The target is an HTH araC/xylS-type domain-containing protein from an uncultured Woeseiaceae bacterium.

Target sequence: MKHGGDFIDSLNRVLGQSYTTSTLSVSQMAARMRISERQLQRRVKALTGLSPKQYLRRYRLEQSLVYLRDGVPVGEVAKAAGFSSHAYFTSCFKAEFGATPSRFQQGCR

Starting minibinder: MSEEERRRKLARVAKRAARLADERGFSPELRSIMQDFLRGYAENPAEASLTFVQEVYRTAPGEEARSFVSLVFNLLSQ

In silico complex, binder last:
């Protein structure tokens, strides 16, 4: 895993600029990284254990915690984090963090 | 919930999480991250939770990270 930190730093920079676009594709991620889609798949899996699609979803979920911390209304968080639907976001959030976004934010009062 | 009740709950969560983490083979680094998280949770749950998730995701492979995060948050929700 030579230069693994540099690659992940670059990926995070690309995602930080684009994750809110709900239609962001693995092809577009690879293009912004200036590598093939196959190399993106290989490198992300080797460094993180995730596919690029799974990594993007985790990135979005991580960002949703930032929005909740900052007081963004729960009804706005899915779109702000780049999810195409509130229902899908809620399911992913609960699967990842064990509670709905609403309950999670209430626990922070 | 009183401060004392909250402290007792967090102590119970820490004990259960440590036992389950040992049983499932999670690393000592993850256990340390969890302990730091639970110490901060009572005062600022949102900030502590964000920090916890970030540190676990950077420390462990994706599936191990997800399983550990889910384990700890599920215990907190009980």
């Amino acid at each position: 895993m030579k230069h693994g930190g540099d690659f992940i730093d670059s990926l995070n920079r690309v995602l930080g600029q684009s994750y809110t676009t709900s239609t962001l594709s693995v092809s577009q991620m690879a293009a912004r990284m200036r590598i093939s889609e196959r190399q993106l798949q290989r490198r992300v899996k080797a460094l993180t254990g995730l596919s690029p699609k799974q990594y993007l979803r985790r990135y979005r979920l991580e960002q949703s915690l930032v929005y909740l911390r900052d007081g963004v209304p729960v009804g706005e968080v899915a779109k702000a984090a780049g999810f195409s639907s509130h229902a899908y976001f809620t399911s992913c959030f609960k699967a990842e963090f064990g509670a709905t976004p609403s309950r999670f934010q209430q626990g922070c009062r | 919930m009183s401060e004392e009740e909250r402290r007792r709950k967090l102590a119970r969560v820490a004990k259960r999480a440590a036992r389950l983490a040992d049983e499932r083979g999670f690393s000592p680094e993850l256990r340390s991250i969890m302990q730091d998280f639970l110490r901060g949770y009572a005062e600022n749950p949102a900030e502590a939770s964000l920090t916890f998730v970030q540190e676990v995701y950077r420390t462990a492979p994706g599936e191990e990270a997800r399983s550990f995060v889910s384990l700890v948050f599920n215990l907190l929700s009980q």

All structures and binding outcomes here are computed predictions, with no experimental measurements behind them.

## Variant 1: F68L and N74S

Both positions are in binder helix 4, where Phe68 makes no lasting contact and Asn74 only grazes target Gly98. The variant is predicted to perform far better than the starting design and becomes the running best. Leu68 also stays off the target, while Ser74 settles against Gly98. A smaller side chain may fit this loop better, though F68L could contribute indirectly.

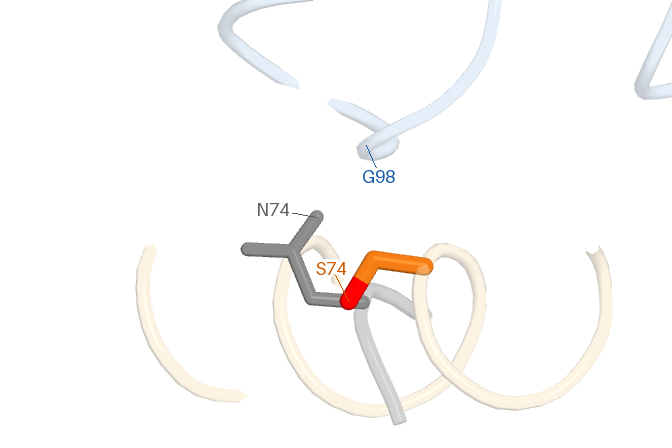
N74S beside target Gly98, with the old side chain gray, the new one orange and target residues blue. The close-ups each come from a single predicted structure, whose polar contacts are dashed; the text goes by what most predictions agree on, which may be fewer bonds.

## Variant 2: R66L and S70T

In helix 4, Arg66 hydrogen-bonds to the backbone of target Ala95 and leans on Glu96; Ser70 skims target Ala95 through Gly98. Predicted binding drops sharply, and no reliable placement emerges. Leucine cannot donate arginine's side-chain hydrogen bond, a plausible cause, though threonine's added methyl could also crowd the site.

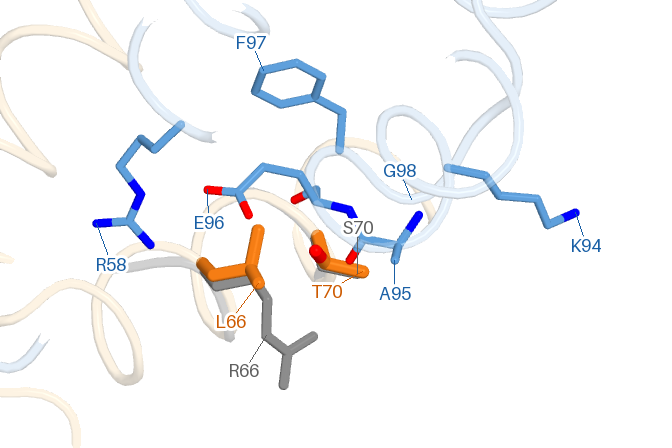
R66L and S70T overlaid on the earlier pose, near target Ala95 through Gly98.

## Variant 3: V53S and A65I

Val53, in helix 3, rests on target Leu65 and Phe97, while binder Ala65 brushes target Arg58. The pair is predicted to be highly detrimental, leaving the binding mode unresolved. Serine probably suits that hydrophobic patch poorly, and isoleucine may lack room.

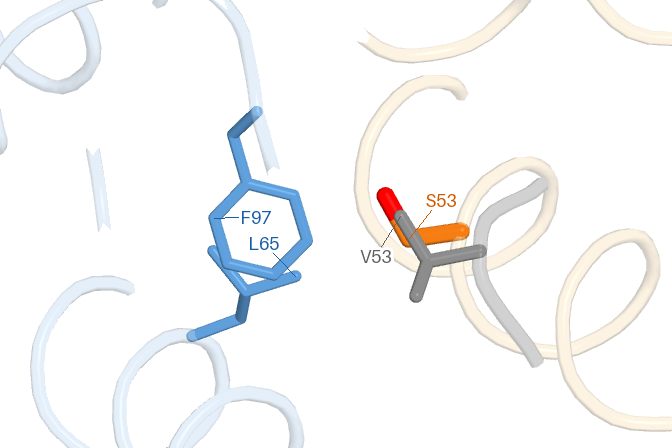
V53S overlaid on the earlier pose, beside target Leu65 and Phe97.

## Variant 4: Y41W and S74N

Tyr41, in helix 2, hydrogen-bonds to the backbone of target Gly107, and Ser74 sits against target Gly98. This form performs far worse than the running best in the prediction, with no dependable pose. Tryptophan lacks tyrosine's hydroxyl, and restoring Asn74 may undo part of the earlier gain.

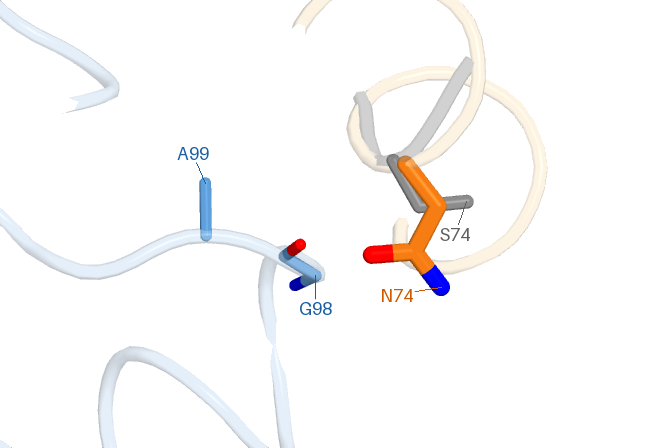
S74N overlaid on the earlier pose, near target Gly98 and Ala99.

## Variant 5: S49R and Y57A

In helix 3, Ser49 touches target Phe104, while Tyr57 lies against target Arg58 and Glu62 and hydrogen-bonds to Glu96. The computed result is a large decrease in binding, with the placement uncertain. Alanine gives up both ring and hydroxyl, and arginine may be too bulky for serine's spot.

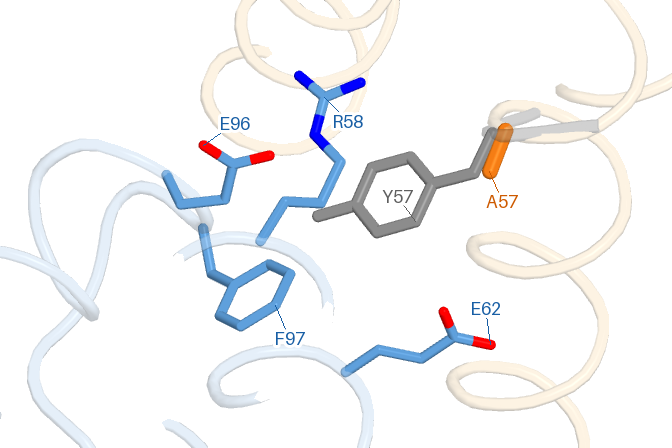
Y57A overlaid on the earlier pose, among target Arg58, Glu62, Glu96 and Phe97.

## Variant 6: P45Q and P61F

Pro45, in helix 3, contacts target Cys108, and the loop residue Pro61 lightly meets target Thr48. These substitutions are expected to harm binding severely, and the model cannot settle on a complex. Both replace a compact, rigid residue with a larger one, which might disturb the backbone or the fit.

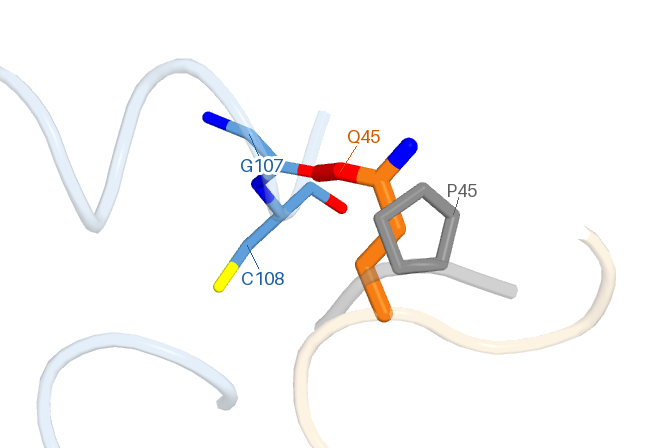
P45Q beside target Gly107 and Cys108.

## Variant 7: P61D and S70E

Pro61 grazes target Thr48, and Ser70 skims target Ala95 through Gly98. The variant is modelled as far worse than the running best and has no trustworthy pose. Glutamate would bring negative charge near target Glu96, and the binder's loop may again miss its proline.

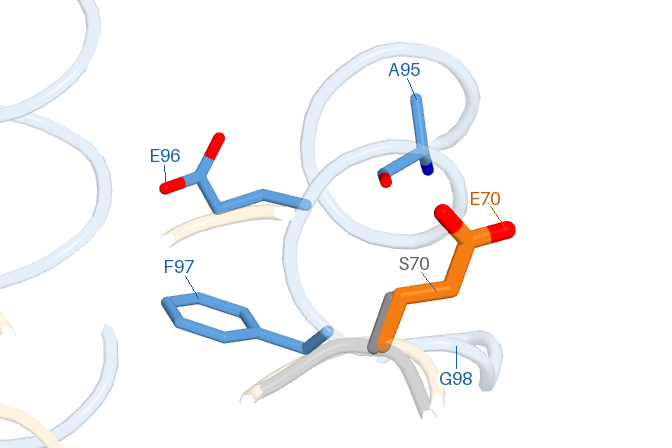
S70E overlaid on the earlier pose, near target Ala95 through Gly98.

## Variant 8: L50W and F73D

Leu50, in helix 3, nestles against target Val66 and Arg69; Phe73, in helix 4, meets target Phe97 and Phe104. Computed binding falls steeply, and the docking becomes uncertain. Burying aspartate between aromatic rings should be costly, and tryptophan may overfill leucine's site.

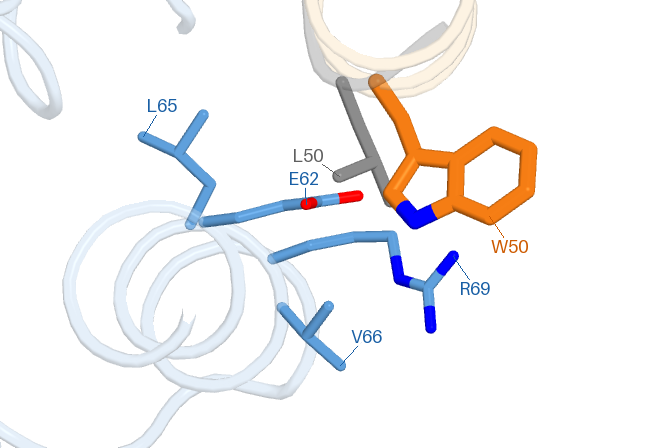
L50W overlaid on the earlier pose, among target Glu62, Leu65, Val66 and Arg69.

## Variant 9: S49N and A65S

Ser49 touches target Phe104, and Ala65 brushes target Arg58. The pair is predicted to be strongly detrimental. Asn49 keeps the Phe104 contact and Ser65 gains a hydrogen bond to Arg58, but binder Ala46 loses target Cys108. Asparagine may nudge that end of helix 3 away, though the contacts hardly explain so large a loss.

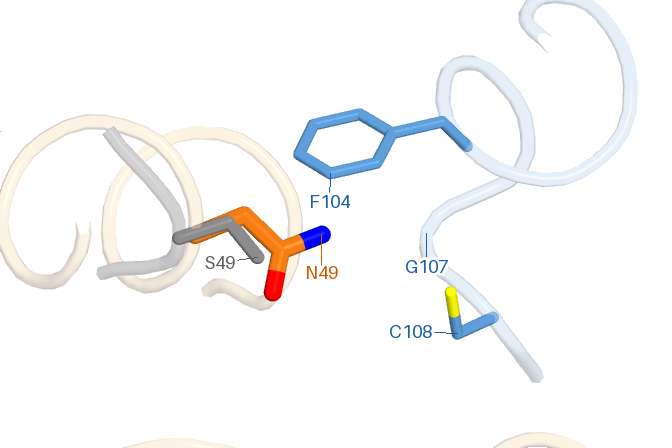
S49N near target Phe104, Gly107 and Cys108.

## Variant 10: E47R and V53I

In helix 3, Glu47 forms a salt bridge with target Arg69, and Val53 rests on target Leu65 and Phe97. This form is expected to perform far worse than the running best, and no convincing complex appears. Arg47 would face a like charge, while isoleucine could overfill a snug site.

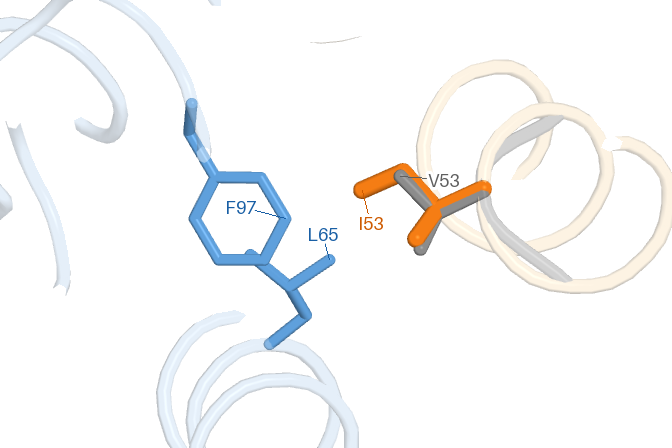
V53I overlaid on the earlier pose, beside target Leu65 and Phe97.

## Variant 11: Q54P and R66Q

Gln54, in helix 3, just reaches target Glu62, while Arg66 engages target Ala95 and Glu96. The prediction is a large decrease in binding, without a settled pose. Proline probably distorts the helix, and glutamine lacks arginine's reach and charge.

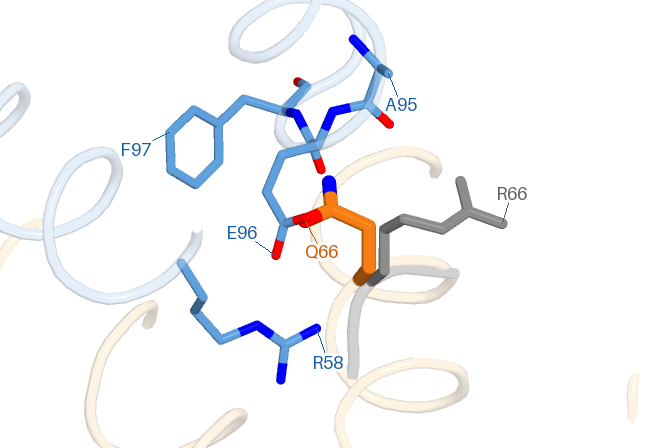
R66Q overlaid on the earlier pose, near target Arg58, Ala95, Glu96 and Phe97.

## Variant 12: R66L and V69E

Arg66 engages target Ala95 and Glu96, and Val69, one turn along helix 4, lies on target Phe97. The combination is predicted to be very damaging, leaving the binder's position unclear. It removes a positive charge and adds a negative one near Glu96, while likely sacrificing hydrophobic contact with Phe97.

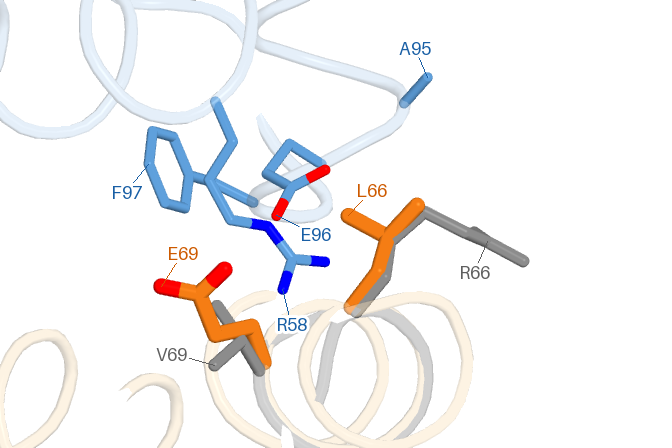
R66L and V69E overlaid on the earlier pose, near target Ala95, Glu96 and Phe97.

## Variant 13: E47Q and L71M

Glu47 is salt-bridged to target Arg69, and Leu71, in helix 4, has no persistent target contact. This form is predicted to perform far better than the running best, and both substitutions carry forward. Gln47 hydrogen-bonds to Arg69 and lies against it, while Met71 stays off the target. A neutral amide may keep the polar contact at a lower desolvation cost, but methionine could also help within the binder.

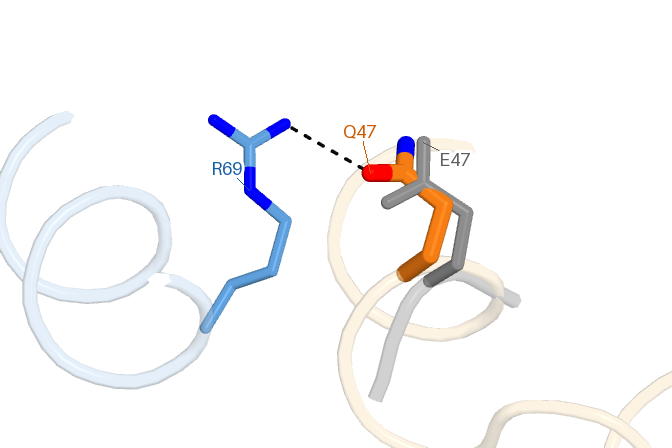
E47Q beside target Arg69.

## Variant 14: L50F and Q78Y

Leu50 contacts target Val66 and Arg69, and the binder's terminal Gln78 grazes target Arg103. Modelled binding decreases greatly. Phe50 keeps Val66 but loses Arg69, and Tyr78 finds no stable partner. Together with the L50W variant, this suggests that leucine fits better than an aromatic ring, although neither substitution is tested alone.

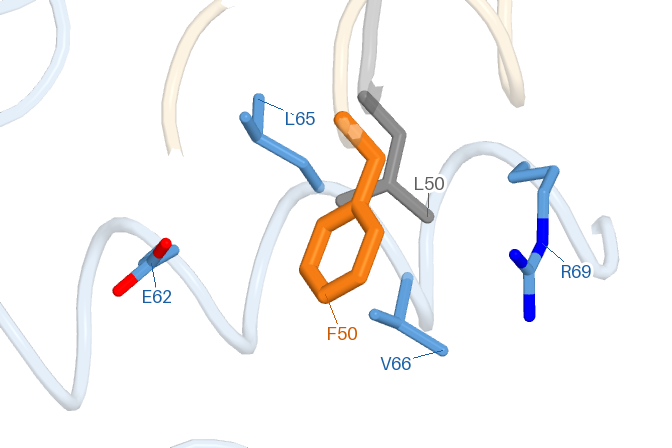
L50F among target Glu62, Leu65, Val66 and Arg69.

## Variant 15: P45A and A46G

Pro45 touches target Cys108, and binder Ala46 touches both Cys108 and target Arg69. The pair is predicted to be roughly neutral, so the running best stays. Ala45 retains Cys108, Gly46 only brushes its partners, and binder Leu50 loses Arg69. This edge seems to tolerate smaller residues, and proline is apparently dispensable at position 45.

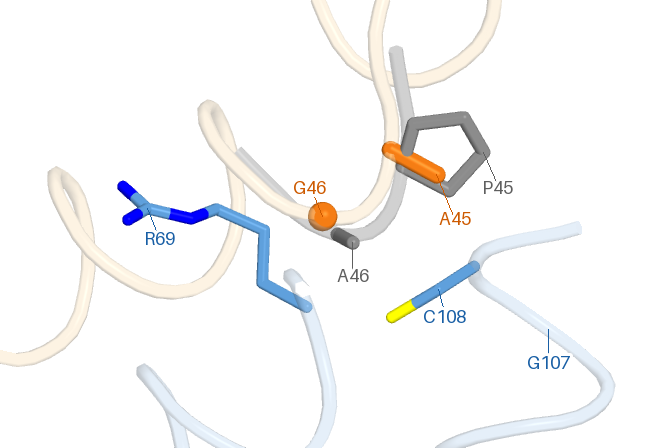
P45A and A46G near target Arg69, Gly107 and Cys108.

## Variant 16: A65Y and S74L

Ala65 brushes target Arg58, and Ser74 sits against target Gly98. The variant comes out far worse than the running best in the prediction, with no credible pose. Both substitutions enlarge small side chains on helix 4, so crowding is a reasonable guess.

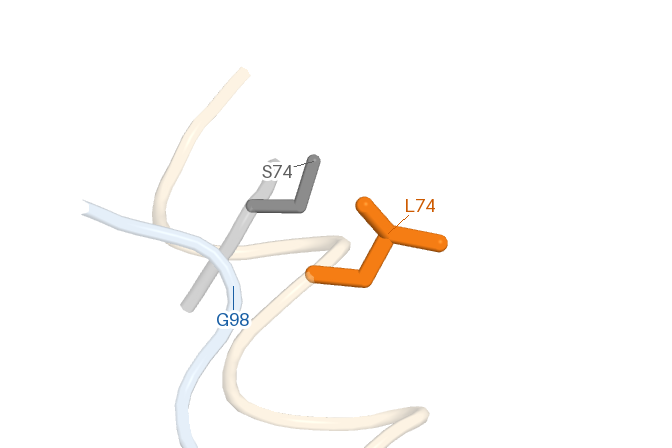
S74L beside target Gly98.

## Variant 17: Q54R and S77N

Gln54 now rests against target Glu62, and Ser77, at the end of helix 4, makes a backbone hydrogen bond with target Arg103. Predicted binding increases, and this becomes the running best. Arg54 adds a salt bridge to Glu62, while Asn77 keeps the backbone bond and presses against target Ala99 and Arg103. Either the charge pairing or the added contact surface could account for the gain.

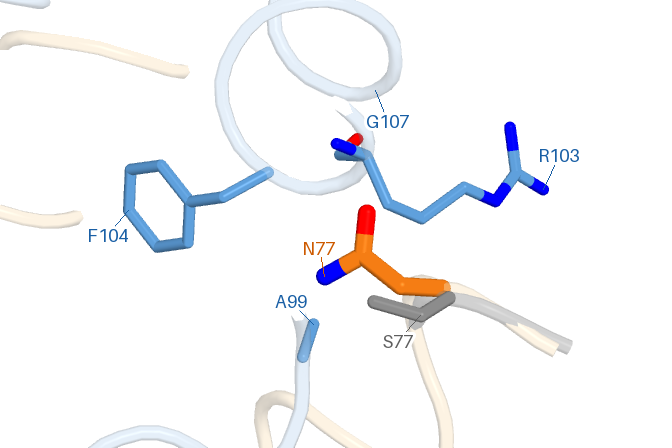
S77N near target Ala99, Arg103, Phe104 and Gly107.

## Variant 18: Y57R and R66E

Tyr57 contacts target Arg58, Glu62 and Glu96, while Arg66 engages target Ala95 and Glu96. The pair is predicted to be highly detrimental. Arg57 forms salt bridges with Glu62 and Glu96 but sits close to Arg58; Glu66 pairs with Arg58 but approaches Glu96.

The pose shifts: binder Tyr41 loses its hydrogen bond to target Gly107, and Pro45 and Ala46 leave target Cys108. Tyr41 and Pro45 meet target Phe104 instead, and Pro45 also reaches Gly107. Like-charge repulsion and the lost contacts probably outweigh the new salt bridges.

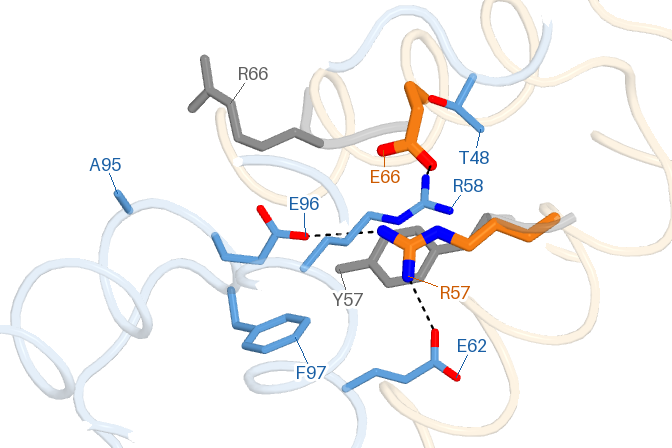
Y57R and R66E among target Arg58, Glu62, Ala95 and Glu96.

## The resulting design

The overall best is variant 17, carrying E47Q, Q54R, F68L, L71M, N74S and S77N. It is predicted to bind far better than the starting design, with a confidently modelled interface.

Final sequence: MSEEERRRKLARVAKRAARLADERGFSPELRSIMQDFLRGYAENPAQASLTFVREVYRTAPGEEARSLVSMVFSLLNQ

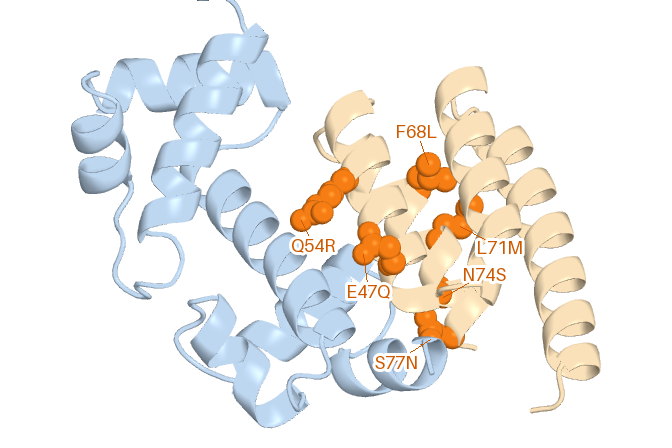
The whole final complex, with the target pale blue, the binder pale orange and side chains that differ from the start as orange spheres.

## What this target wants

Since every variant pairs substitutions, preferences at single positions are inferences. The predictions favor a closely fitted hydrophobic center from binder helices 3 and 4: Leu50, Val53, Val69 and Phe73 covering target Leu65, Val66, Phe97 and Phe104.

Around it, they favor well-matched polar side chains. Binder Gln47 meets target Arg69, Arg54 pairs with Glu62, Tyr57 bonds to Glu96, and Asn77 lies against Ala99 and Arg103. Binder Tyr41 and Arg66 bond to the target backbone at Gly107 and Ala95, while the binder's Pro61 and Gly62 hold its loop against target Thr48.

Binder positions 45, 46, 49, 65, 70 and 74 look best kept small. The predictions argue against aromatic bulk at 50, polar or charged residues in the hydrophobic center, proline in the middle of helix 3, and replacing Tyr57 or Arg66. They also discourage like charges near target Arg58, Arg69 or Glu96, even when the same side chain gains a salt bridge.